The target is the bacterial protein YffB: MKLYGIPNCNTVKKARTWLDENSVAYEFHDFKKLGIDEATIKQWLTQQPWDKLVNRAGMTWRNLSDAEIATVTDNLSAMQLMMTKTSVIKRPLLVKDDSLLALGFDEATYQQLFNH

The starting antibody Fv, numbered sequentially along each chain, is: VH: EVQLVQSGAEVKKPGASVKVSCKASGYTSTKFNMHWVRQAPGQGLEWIGGINSNNGNTIYRRKFQGRVTMTADTSTSTVYMELSSLRSEDTAVYYCAYYLYHALLYWGQGTLVTVSS VL: DVQVTQSPSSLSASVGDRVTITCRSSQSASSSKGVSTLSWYLHKPGKAPQLLIYDISNRDSGVPDRFSGSGSGTDFTLTISSLQPEDFATYYCMQYFGGRFTFGQGTKVEIK

The two are predicted to dock like this:
């Protein structure tokens, strides 16, 4: 079980708190310190389209110029953005054996995933 | 914030048992993962074990297996650590600590347990 | 059993000095056998321990930015970039592995 995110993000903290309180083992992947490799993003894109992976409501997206936004039109261009500005990636991402189980944190979703 | 309040100091004779309590208060879940750490005089910190209140599962450092029992009462948000067959080297300050993020974030004030003849 | 060794066991420093404390664990932070990471704590006599760093390098809330953690594999470092009067304490690293914790022996930082 791997949880991707940024440690100071409130939603990431909520997910980690839920996993810890429910005794679910996980490894944390810090986007800011470790970045993200192309192979990993490609694997996620086989499961979800780029517009599900990119957080367009967040400040990193809102700070893009109109020209920069216009370049993000498909999985390839979105992957390049996610690798260069990992803060645009929806967080946290919950992954098990390359299967993307959840985007963001929703307690009901986590309860269903782990039968709680 | 979470606050952990421990029971008061104890004086025990060798061979006795001691039970220390740790109550979580403030903004807390009904599920908590609580650990115990001690420091004997002149020594470093030593992890004893932990309990998950959700399922009652415990994990003990091998050194303490067979002498320590941890229990939880979710209705009062309290955990207990009982250490039996006390020896003089068990004299220490005992801390409870709240587990989050693979670390120990919030700590109780400590409970001095003195074992003397 | 995981073994965790800190060095030095003690040091003397002046206010404003850069202080480096190292921690070596027999358990790698990268492991397929379970979740493995390391945290750092500050402990003063008569007070409870205080978390400084979790997940090797993440400062806990309210911890000044003069504290930094680094490391990988089996070798980890806590750095205090400019020692302050309130930083004289004993420092501990703690290895997390598969639900178990192991403290280093501690490093006492004393005023010169």
């Amino acid at each position: 079980m791997k949880l991707y995110g940024i440690p100071n993000c409130n939603t990431v903290k909520k997910a980690r708190t839920w996993l810890d309180e429910n005794s679910v083992a996980y490894e944390f992947h810090d986007f800011k310190k470790l970045g993200i490799d192309e192979a990993t993003i490609k694997q996620w894109l086989t499961q979800q389209p780029w517009d599900k992976l990119v957080n367009r409501a967040g400040m990193t997206w809102r700070n893009l110029s109109d020209a920069e936004i216009a370049t993000v039109t498909d999985n390839l261009s979105a992957m390049q953005l996610m690798m260069t500005k990992t803060s645009v990636i929806k967080r946290p991402l919950l992954v098990k054996d390359d299967s993307l189980l959840a985007l963001g944190f929703d307690e009901a979703t986590y309860q269903q995933l782990f039968n709680h | 914030e979470v606050q952990l309040v421990q029971s008061g100091a104890e004086v025990k004779k060798p061979g006795a048992s001691v039970k220390v309590s740790c109550k979580a208060s403030g903004y807390t879940s009904t599920k908590f993962n609580m650990h115990w750490v001690r420091q004997a005089p002149g020594q470093g910190l030593e992890w004893i074990g932990g309990i998950n209140s959700n399922n009652g599962n415990t994990i003990y450092r091998r050194k303490f297996q067979g002498r320590v029992t941890m229990t939880a009462d979710t209705s009062t948000s309290t955990v207990y650590m009982e250490l039996s067959s006390l020896r003089s080297e068990d004299t220490a300050v005992y801390y409870c600590a709240y587990y989050l993020y693979h670390a120990l974030l919030y700590w109780g004030q400590g409970t001095l347990v003195t074992v003397s003849s | 059993d995981v073994q965790v060794t800190q060095s030095p066991s003690s040091l003397s420093a002046s206010v404003g000095d850069r202080v480096t404390i190292t921690c070596r664990s027999s358990q790698s932070a990268s492991s397929s056998k379970g979740v493995s990471t390391l945290s750092w704590y500050l402990h003063k006599p008569g007070k409870a321990p205080q978390l400084l760093i979790y997940d090797i390098s993440n400062r806990d809330s309210g911890v000044p930015d003069r504290f930094s953690g680094s490391g990988s594999g089996t070798d980890f470092t806590l750095t205090i970039s400019s020692l302050q009067p309130e930083d004289f304490a004993t420092y501990y690293c703690m290895q997390y592995f598969g639900g178990r914790f192991t403290f280093g022996q501690g490093t006492k930082v004393e005023i010169k």

All structures and effects on binding described here are computed from a model's assessment of the interface, not measured.

## VH Lys31→Tyr and VL Asn58→Glu

Together, VH Lys31→Tyr and VL Asn58→Glu are predicted to weaken binding greatly. In the starting design, VH Lys31 rests against target Glu21 and hydrogen-bonds to target Asn22, while VL Asn58 lies against target Pro7. The variant cannot be placed reliably on the target. Losing a positive charge beside a glutamate may hurt, but the two mutations cannot be judged separately.

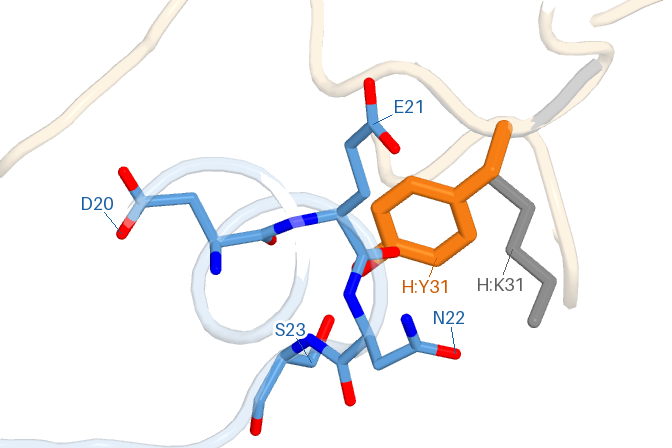
VH Lys31→Tyr is overlaid on the earlier pose near target Glu21 and Asn22, with the old side chain gray, the new one orange and target residues blue. Only one of the repeated predictions is pictured each time, with dashes for its possible hydrogen bonds; the text counts only contacts that most of the models share.

## VH Tyr101→Leu

With VH Tyr101→Leu, the antibody is predicted to bind far worse than the start. This CDR-H3 tyrosine packs against target Lys13 and Arg16, and its backbone hydrogen-bonds to target Asp20. No dependable pose emerges with leucine. A flat ring probably covers those long, basic side chains better than a branched group can.

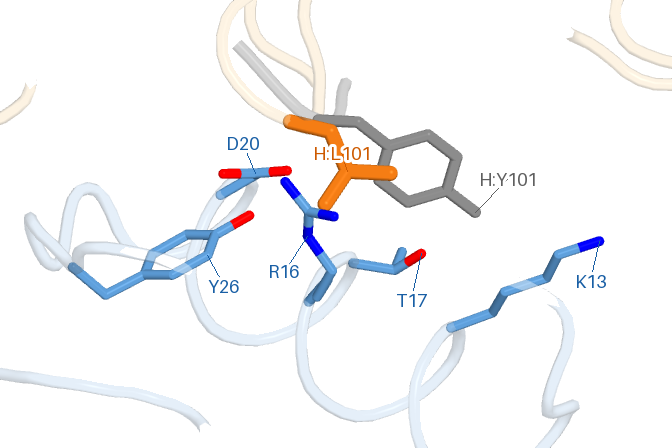
VH Tyr101→Leu is overlaid on the earlier pose beside target Lys13, Arg16 and Asp20.

## VH Tyr101→Leu and VL Val35→Ala

The pairing of VH Tyr101→Leu with VL Val35→Ala badly underperforms the start in silico, and its placement is uncertain. Alanine shortens a CDR-L1 side chain that sits against target Tyr26. Since the leucine alone causes a large drop, this says little about the alanine.

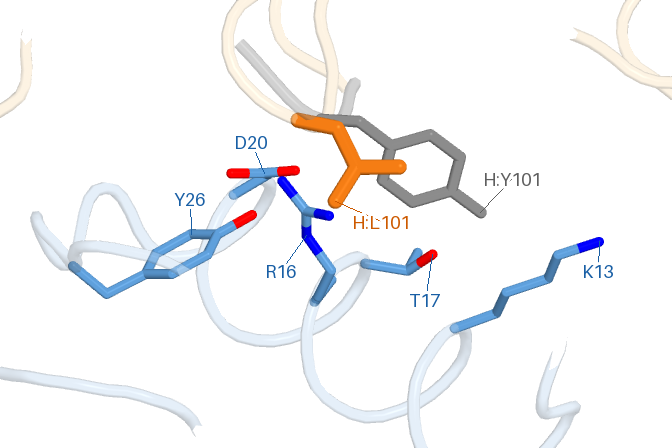
This variant's VH Tyr101→Leu is laid onto the earlier pose near target Lys13, Arg16 and Tyr26.

## VL Ser57→Asp

VL Ser57→Asp makes a much poorer predicted binder than the start. The CDR-L2 serine lies against target Lys33, so aspartate might seem a natural partner, yet the model settles on no clear arrangement. The contacts do not explain why.

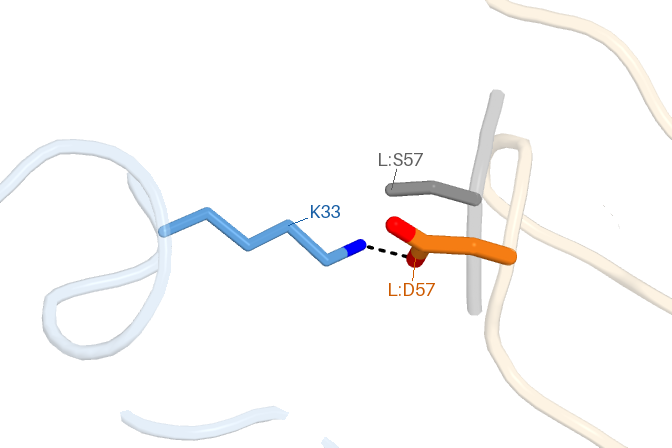
VL Ser57→Asp is shown with target Lys33.

## VH Asn52→Ser and VH Leu100→Tyr

A variant with VH Asn52→Ser and VH Leu100→Tyr is far inferior to the start by the score. VH Asn52 hydrogen-bonds to target Ser23, and VH Leu100 nestles against target Thr17 and Asp20. Serine may fall short of its partner, or tyrosine may crowd the target helix, but there is no trustworthy pose to support either idea.

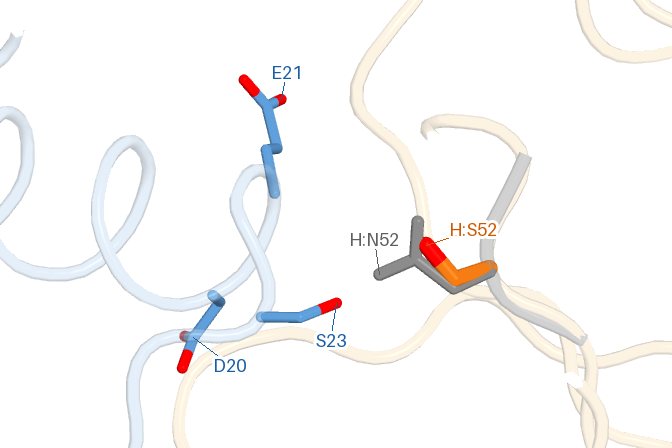
VH Asn52→Ser is superimposed on the earlier pose near target Asp20, Glu21 and Ser23.

## VH Tyr101→Phe and VL Asp55→Glu

Combining VH Tyr101→Phe with VL Asp55→Glu is predicted to strengthen binding, and this variant becomes the current lead. Phenylalanine keeps the packing against target Lys13 and Arg16 and the backbone bond to target Asp20, so the hydroxyl appears dispensable. The longer glutamate preserves aspartate's salt bridge with target Arg16, while VL Val35 loses its packing against target Tyr26. These contacts neither explain the gain nor assign it to one mutation.

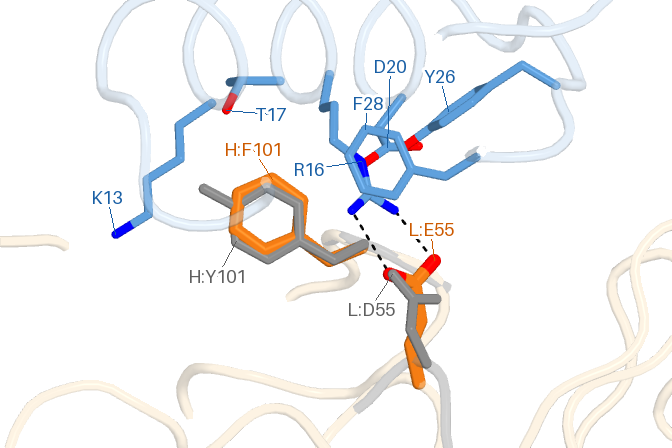
VH Tyr101→Phe and VL Asp55→Glu appear with target Lys13, Arg16, Asp20 and Tyr26.

## VH Ser29→Arg and VH Asn54→Gln

With VH Ser29→Arg and VH Asn54→Gln added, the design outperforms the current lead in silico, and both are carried forward. Arginine replaces serine's hydrogen bond to target Glu21 with a salt bridge, while VH position 54 stays at the fringe. VH Asn33 also gains hydrogen bonds to the target's Ser23 and Asp20 backbone. Charge pairing and these new bonds plausibly help, though neither mutation is tested alone.

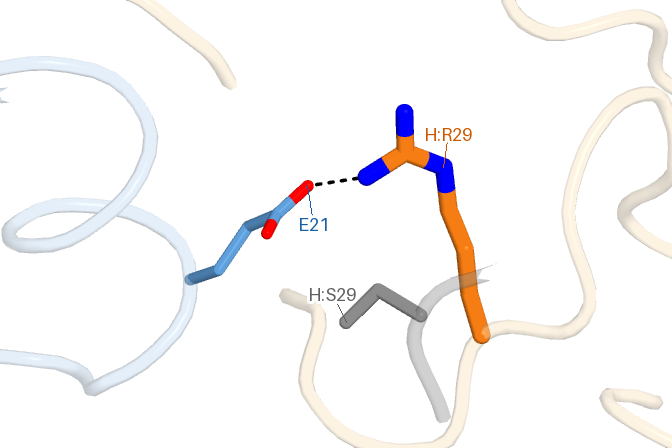
VH Ser29→Arg is shown with target Glu21.

## VH Tyr98→Phe and VH Leu100→Gly

VH Tyr98→Phe with VH Leu100→Gly leaves predicted binding about the same, so the current lead stands. Phenylalanine gives up tyrosine's hydrogen bond to target Glu21. Where leucine packs against target Thr17 and Asp20, glycine only grazes the latter. A new hydrogen bond from VH Tyr27 to target Glu21 may offset these losses.

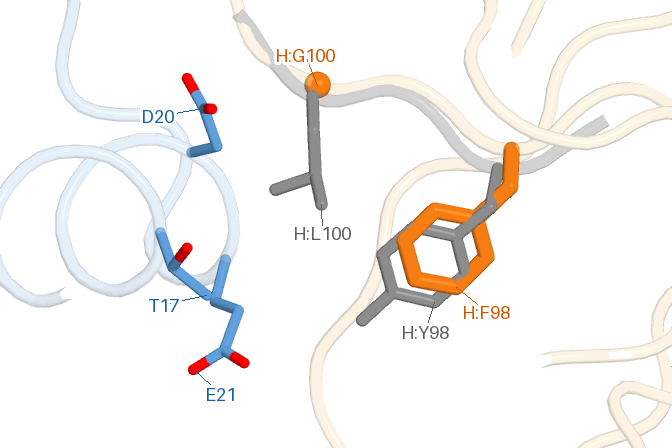
VH Tyr98→Phe and VH Leu100→Gly appear with target Thr17, Asp20 and Glu21.

## VH Asn33→Leu and VH Phe101→Tyr

The variant carrying VH Asn33→Leu and VH Phe101→Tyr is predicted to bind far worse than the current lead and has no reliable pose. Leucine's side chain cannot reproduce asparagine's hydrogen bonds to the target's Ser23 and Asp20 backbone. Because the starting design accommodates VH Tyr101, leucine is the likelier cause, although its effect is not isolated.

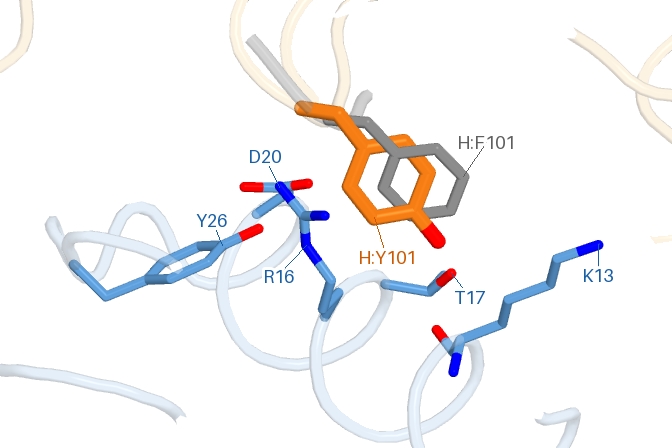
VH Phe101→Tyr is laid onto the earlier pose beside target Lys13, Arg16 and Asp20.

## VL Asn58→Thr

VL Asn58→Thr gives a better predicted binder, which becomes the current lead. Threonine retains the packing against target Pro7 and adds a hydrogen bond to target Lys33. Its compact side chain seems suited to both jobs, offering a methyl group for nonpolar contact and a hydroxyl for bonding.

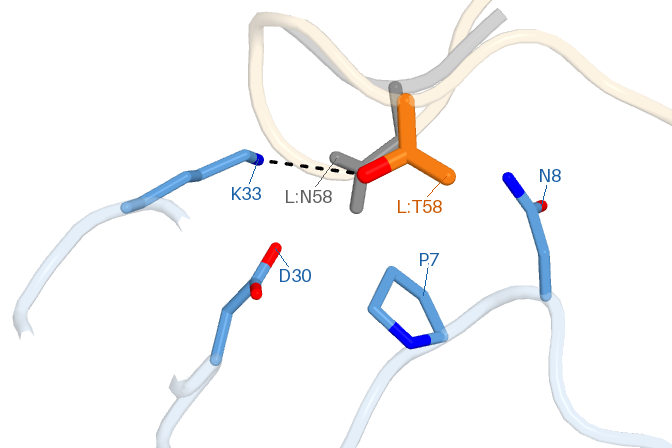
VL Asn58→Thr is shown among target Pro7, Asn8, Asp30 and Lys33.

## VH Thr28→Leu and VL Val35→Asp

Introducing VH Thr28→Leu and VL Val35→Asp is predicted to weaken the current lead's binding sharply. VH position 28 makes no lasting contact either way, and VL position 35 loses its faint contact with target Tyr26 and Glu27. Farther off, VH Asn33 loses its bond to target Ser23, and VH Tyr99 and Leu100 stop packing against target Asp20. Repulsion between the new aspartate and target Glu27 might shift the whole interface.

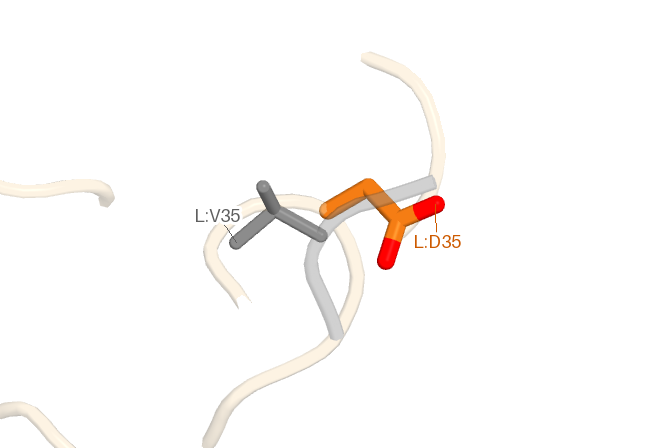
VL Val35→Asp is shown with the old binder laid onto the new pose and no target residue close enough to draw.

## VH Tyr98→His and VL Thr58→Phe

With VH Tyr98→His and VL Thr58→Phe, the design is far inferior to the current lead by the score, and its docking is unclear. Histidine may not reach target Glu21 as tyrosine does. Phenylalanine removes the hydroxyl available to target Lys33 and adds bulk beside target Pro7. Either could account for the drop.

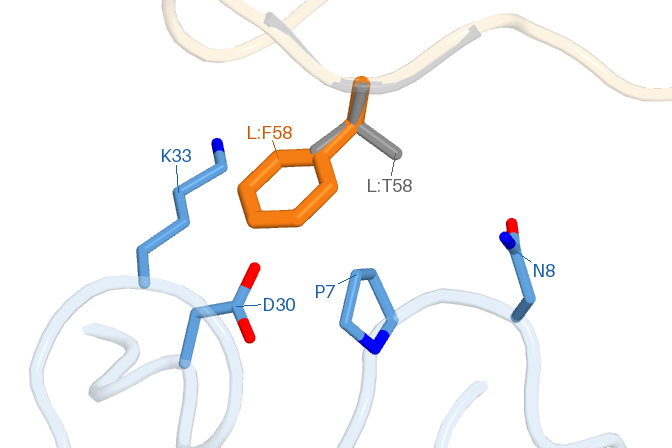
VL Thr58→Phe is overlaid on the earlier pose near target Pro7 and Lys33.

## VH Tyr27→Asn and VH His102→Ile

The combination of VH Tyr27→Asn and VH His102→Ile greatly underperforms the current lead in silico. Tyrosine leans on target Thr17, while histidine both packs against target Tyr26 and hydrogen-bonds to its backbone. Neither replacement holds a steady contact. VH Asn33 also loses its bond to target Ser23, and VH Tyr99 its packing against target Asp20, suggesting a wider loosening.

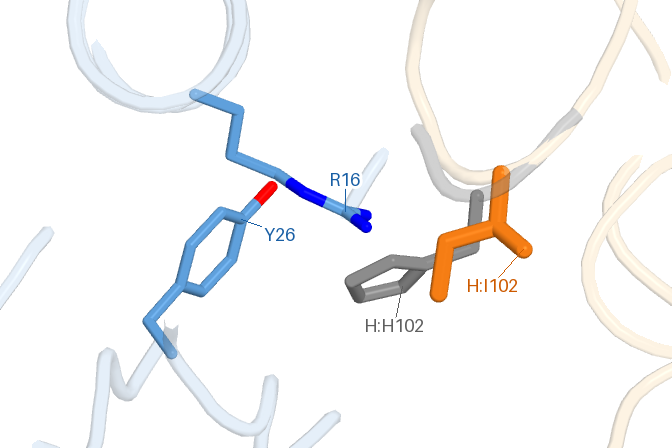
VH His102→Ile is shown with target Arg16 and Tyr26.

## VH Asn52→Phe and VH Phe101→Val

VH Asn52→Phe and VH Phe101→Val yield a far poorer predicted binder than the current lead. The new phenylalanine touches target Ser23, but the hydrogen bonds to that serine from VH positions 52 and 33 both disappear. Valine keeps the contacts with target Arg16 and Asp20 but no longer reaches target Lys13. Lost bonds and reduced coverage may both contribute.

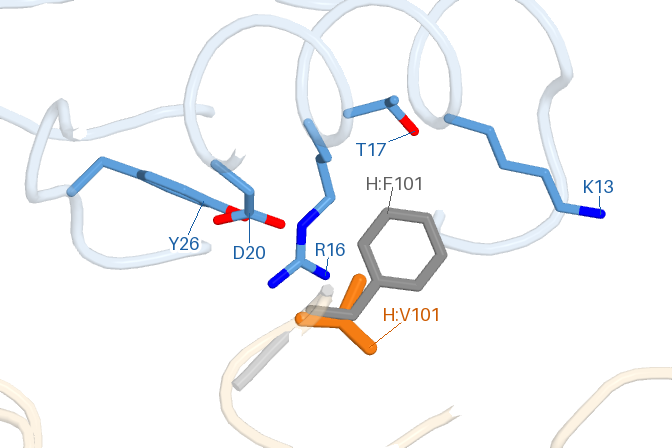
VH Phe101→Val appears beside target Lys13, Arg16 and Asp20.

## VL Thr58→Ser

After VL Thr58→Ser, the antibody is predicted to bind worse than the current lead. Serine still meets target Pro7 but, despite having a hydroxyl, loses the hydrogen bond to target Lys33. Threonine's methyl branch may therefore help hold the hydroxyl in a useful orientation.

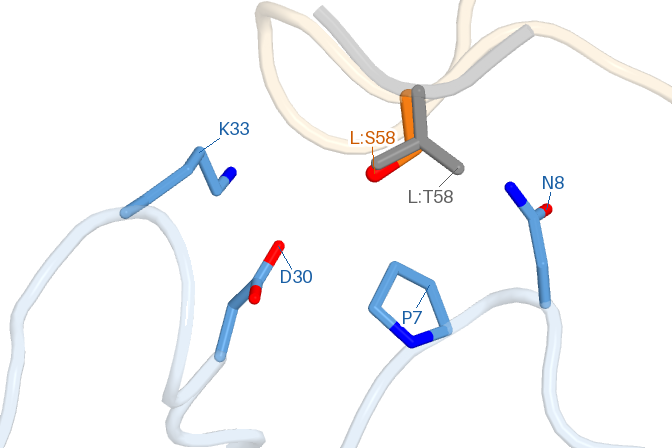
VL Thr58→Ser is shown among target Pro7, Asn8, Asp30 and Lys33.

## VH Tyr99→Lys and VL Ser61→Tyr

Jointly, VH Tyr99→Lys and VL Ser61→Tyr are predicted to weaken binding severely relative to the current lead. VH Tyr99 lies against target Asp20, and VL Ser61 just brushes target Lys13. Lysine's charge may be a poor substitute for the ring's packing, or the new tyrosine may be too bulky. Without a credible pose, the cause stays open.

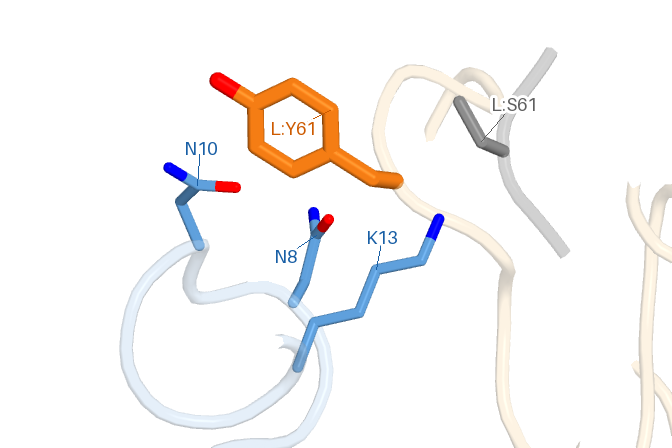
VL Ser61→Tyr appears with target Asn8, Asn10 and Lys13.

## What the predictions favor

The best design carries VH Ser29→Arg, Asn54→Gln and Tyr101→Phe with VL Asp55→Glu and Asn58→Thr. It is predicted to bind far better than the start, and its interface is modelled with moderate confidence.

Its sequence is: VH: EVQLVQSGAEVKKPGASVKVSCKASGYTRTKFNMHWVRQAPGQGLEWIGGINSQNGNTIYRRKFQGRVTMTADTSTSTVYMELSSLRSEDTAVYYCAYYLFHALLYWGQGTLVTVSS VL: DVQVTQSPSSLSASVGDRVTITCRSSQSASSSKGVSTLSWYLHKPGKAPQLLIYEISTRDSGVPDRFSGSGSGTDFTLTISSLQPEDFATYYCMQYFGGRFTFGQGTKVEIK

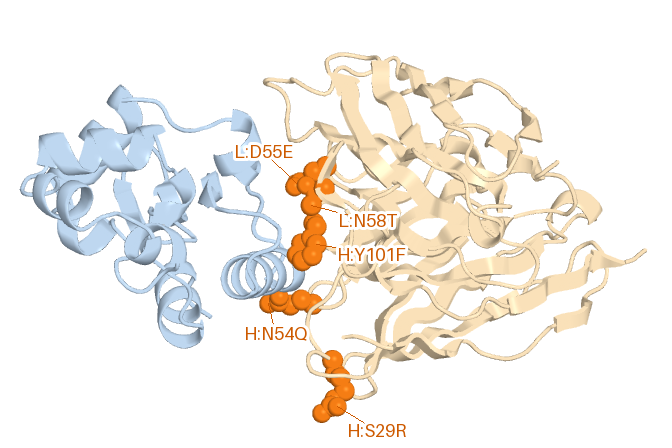
The whole final complex shows the target in pale blue and the binder in pale orange, with side chains that differ from the start as orange spheres.

The predictions favor CDR-H3 packing along the target helix from Lys13 to Asp20, with an aromatic ring at VH 101 and tyrosine at VH 99. An acidic residue at VL 55 pairs with target Arg16, and VH His102 offers both packing and a hydrogen bond to target Tyr26.

Around this core, they favor polar side chains: asparagines at VH 33 and 52 for target Ser23, lysine at VH 31 for target Asn22, and VL Ser57 and Thr58 for target Lys33. VH Arg29 may complement target Glu21, although that salt bridge is not among the final model's main contacts. VH Tyr98 and Leu100 seem less essential, since they can be trimmed together with little predicted change.

The clearest things to avoid are leucine at VH 101, aspartate at VL 57 and, less severely, serine at VL 58. The paired mutations also argue, more tentatively, against replacing the hydrogen-bonding side chains at VH 33, 52 and 102 or VL 58 with hydrophobic ones.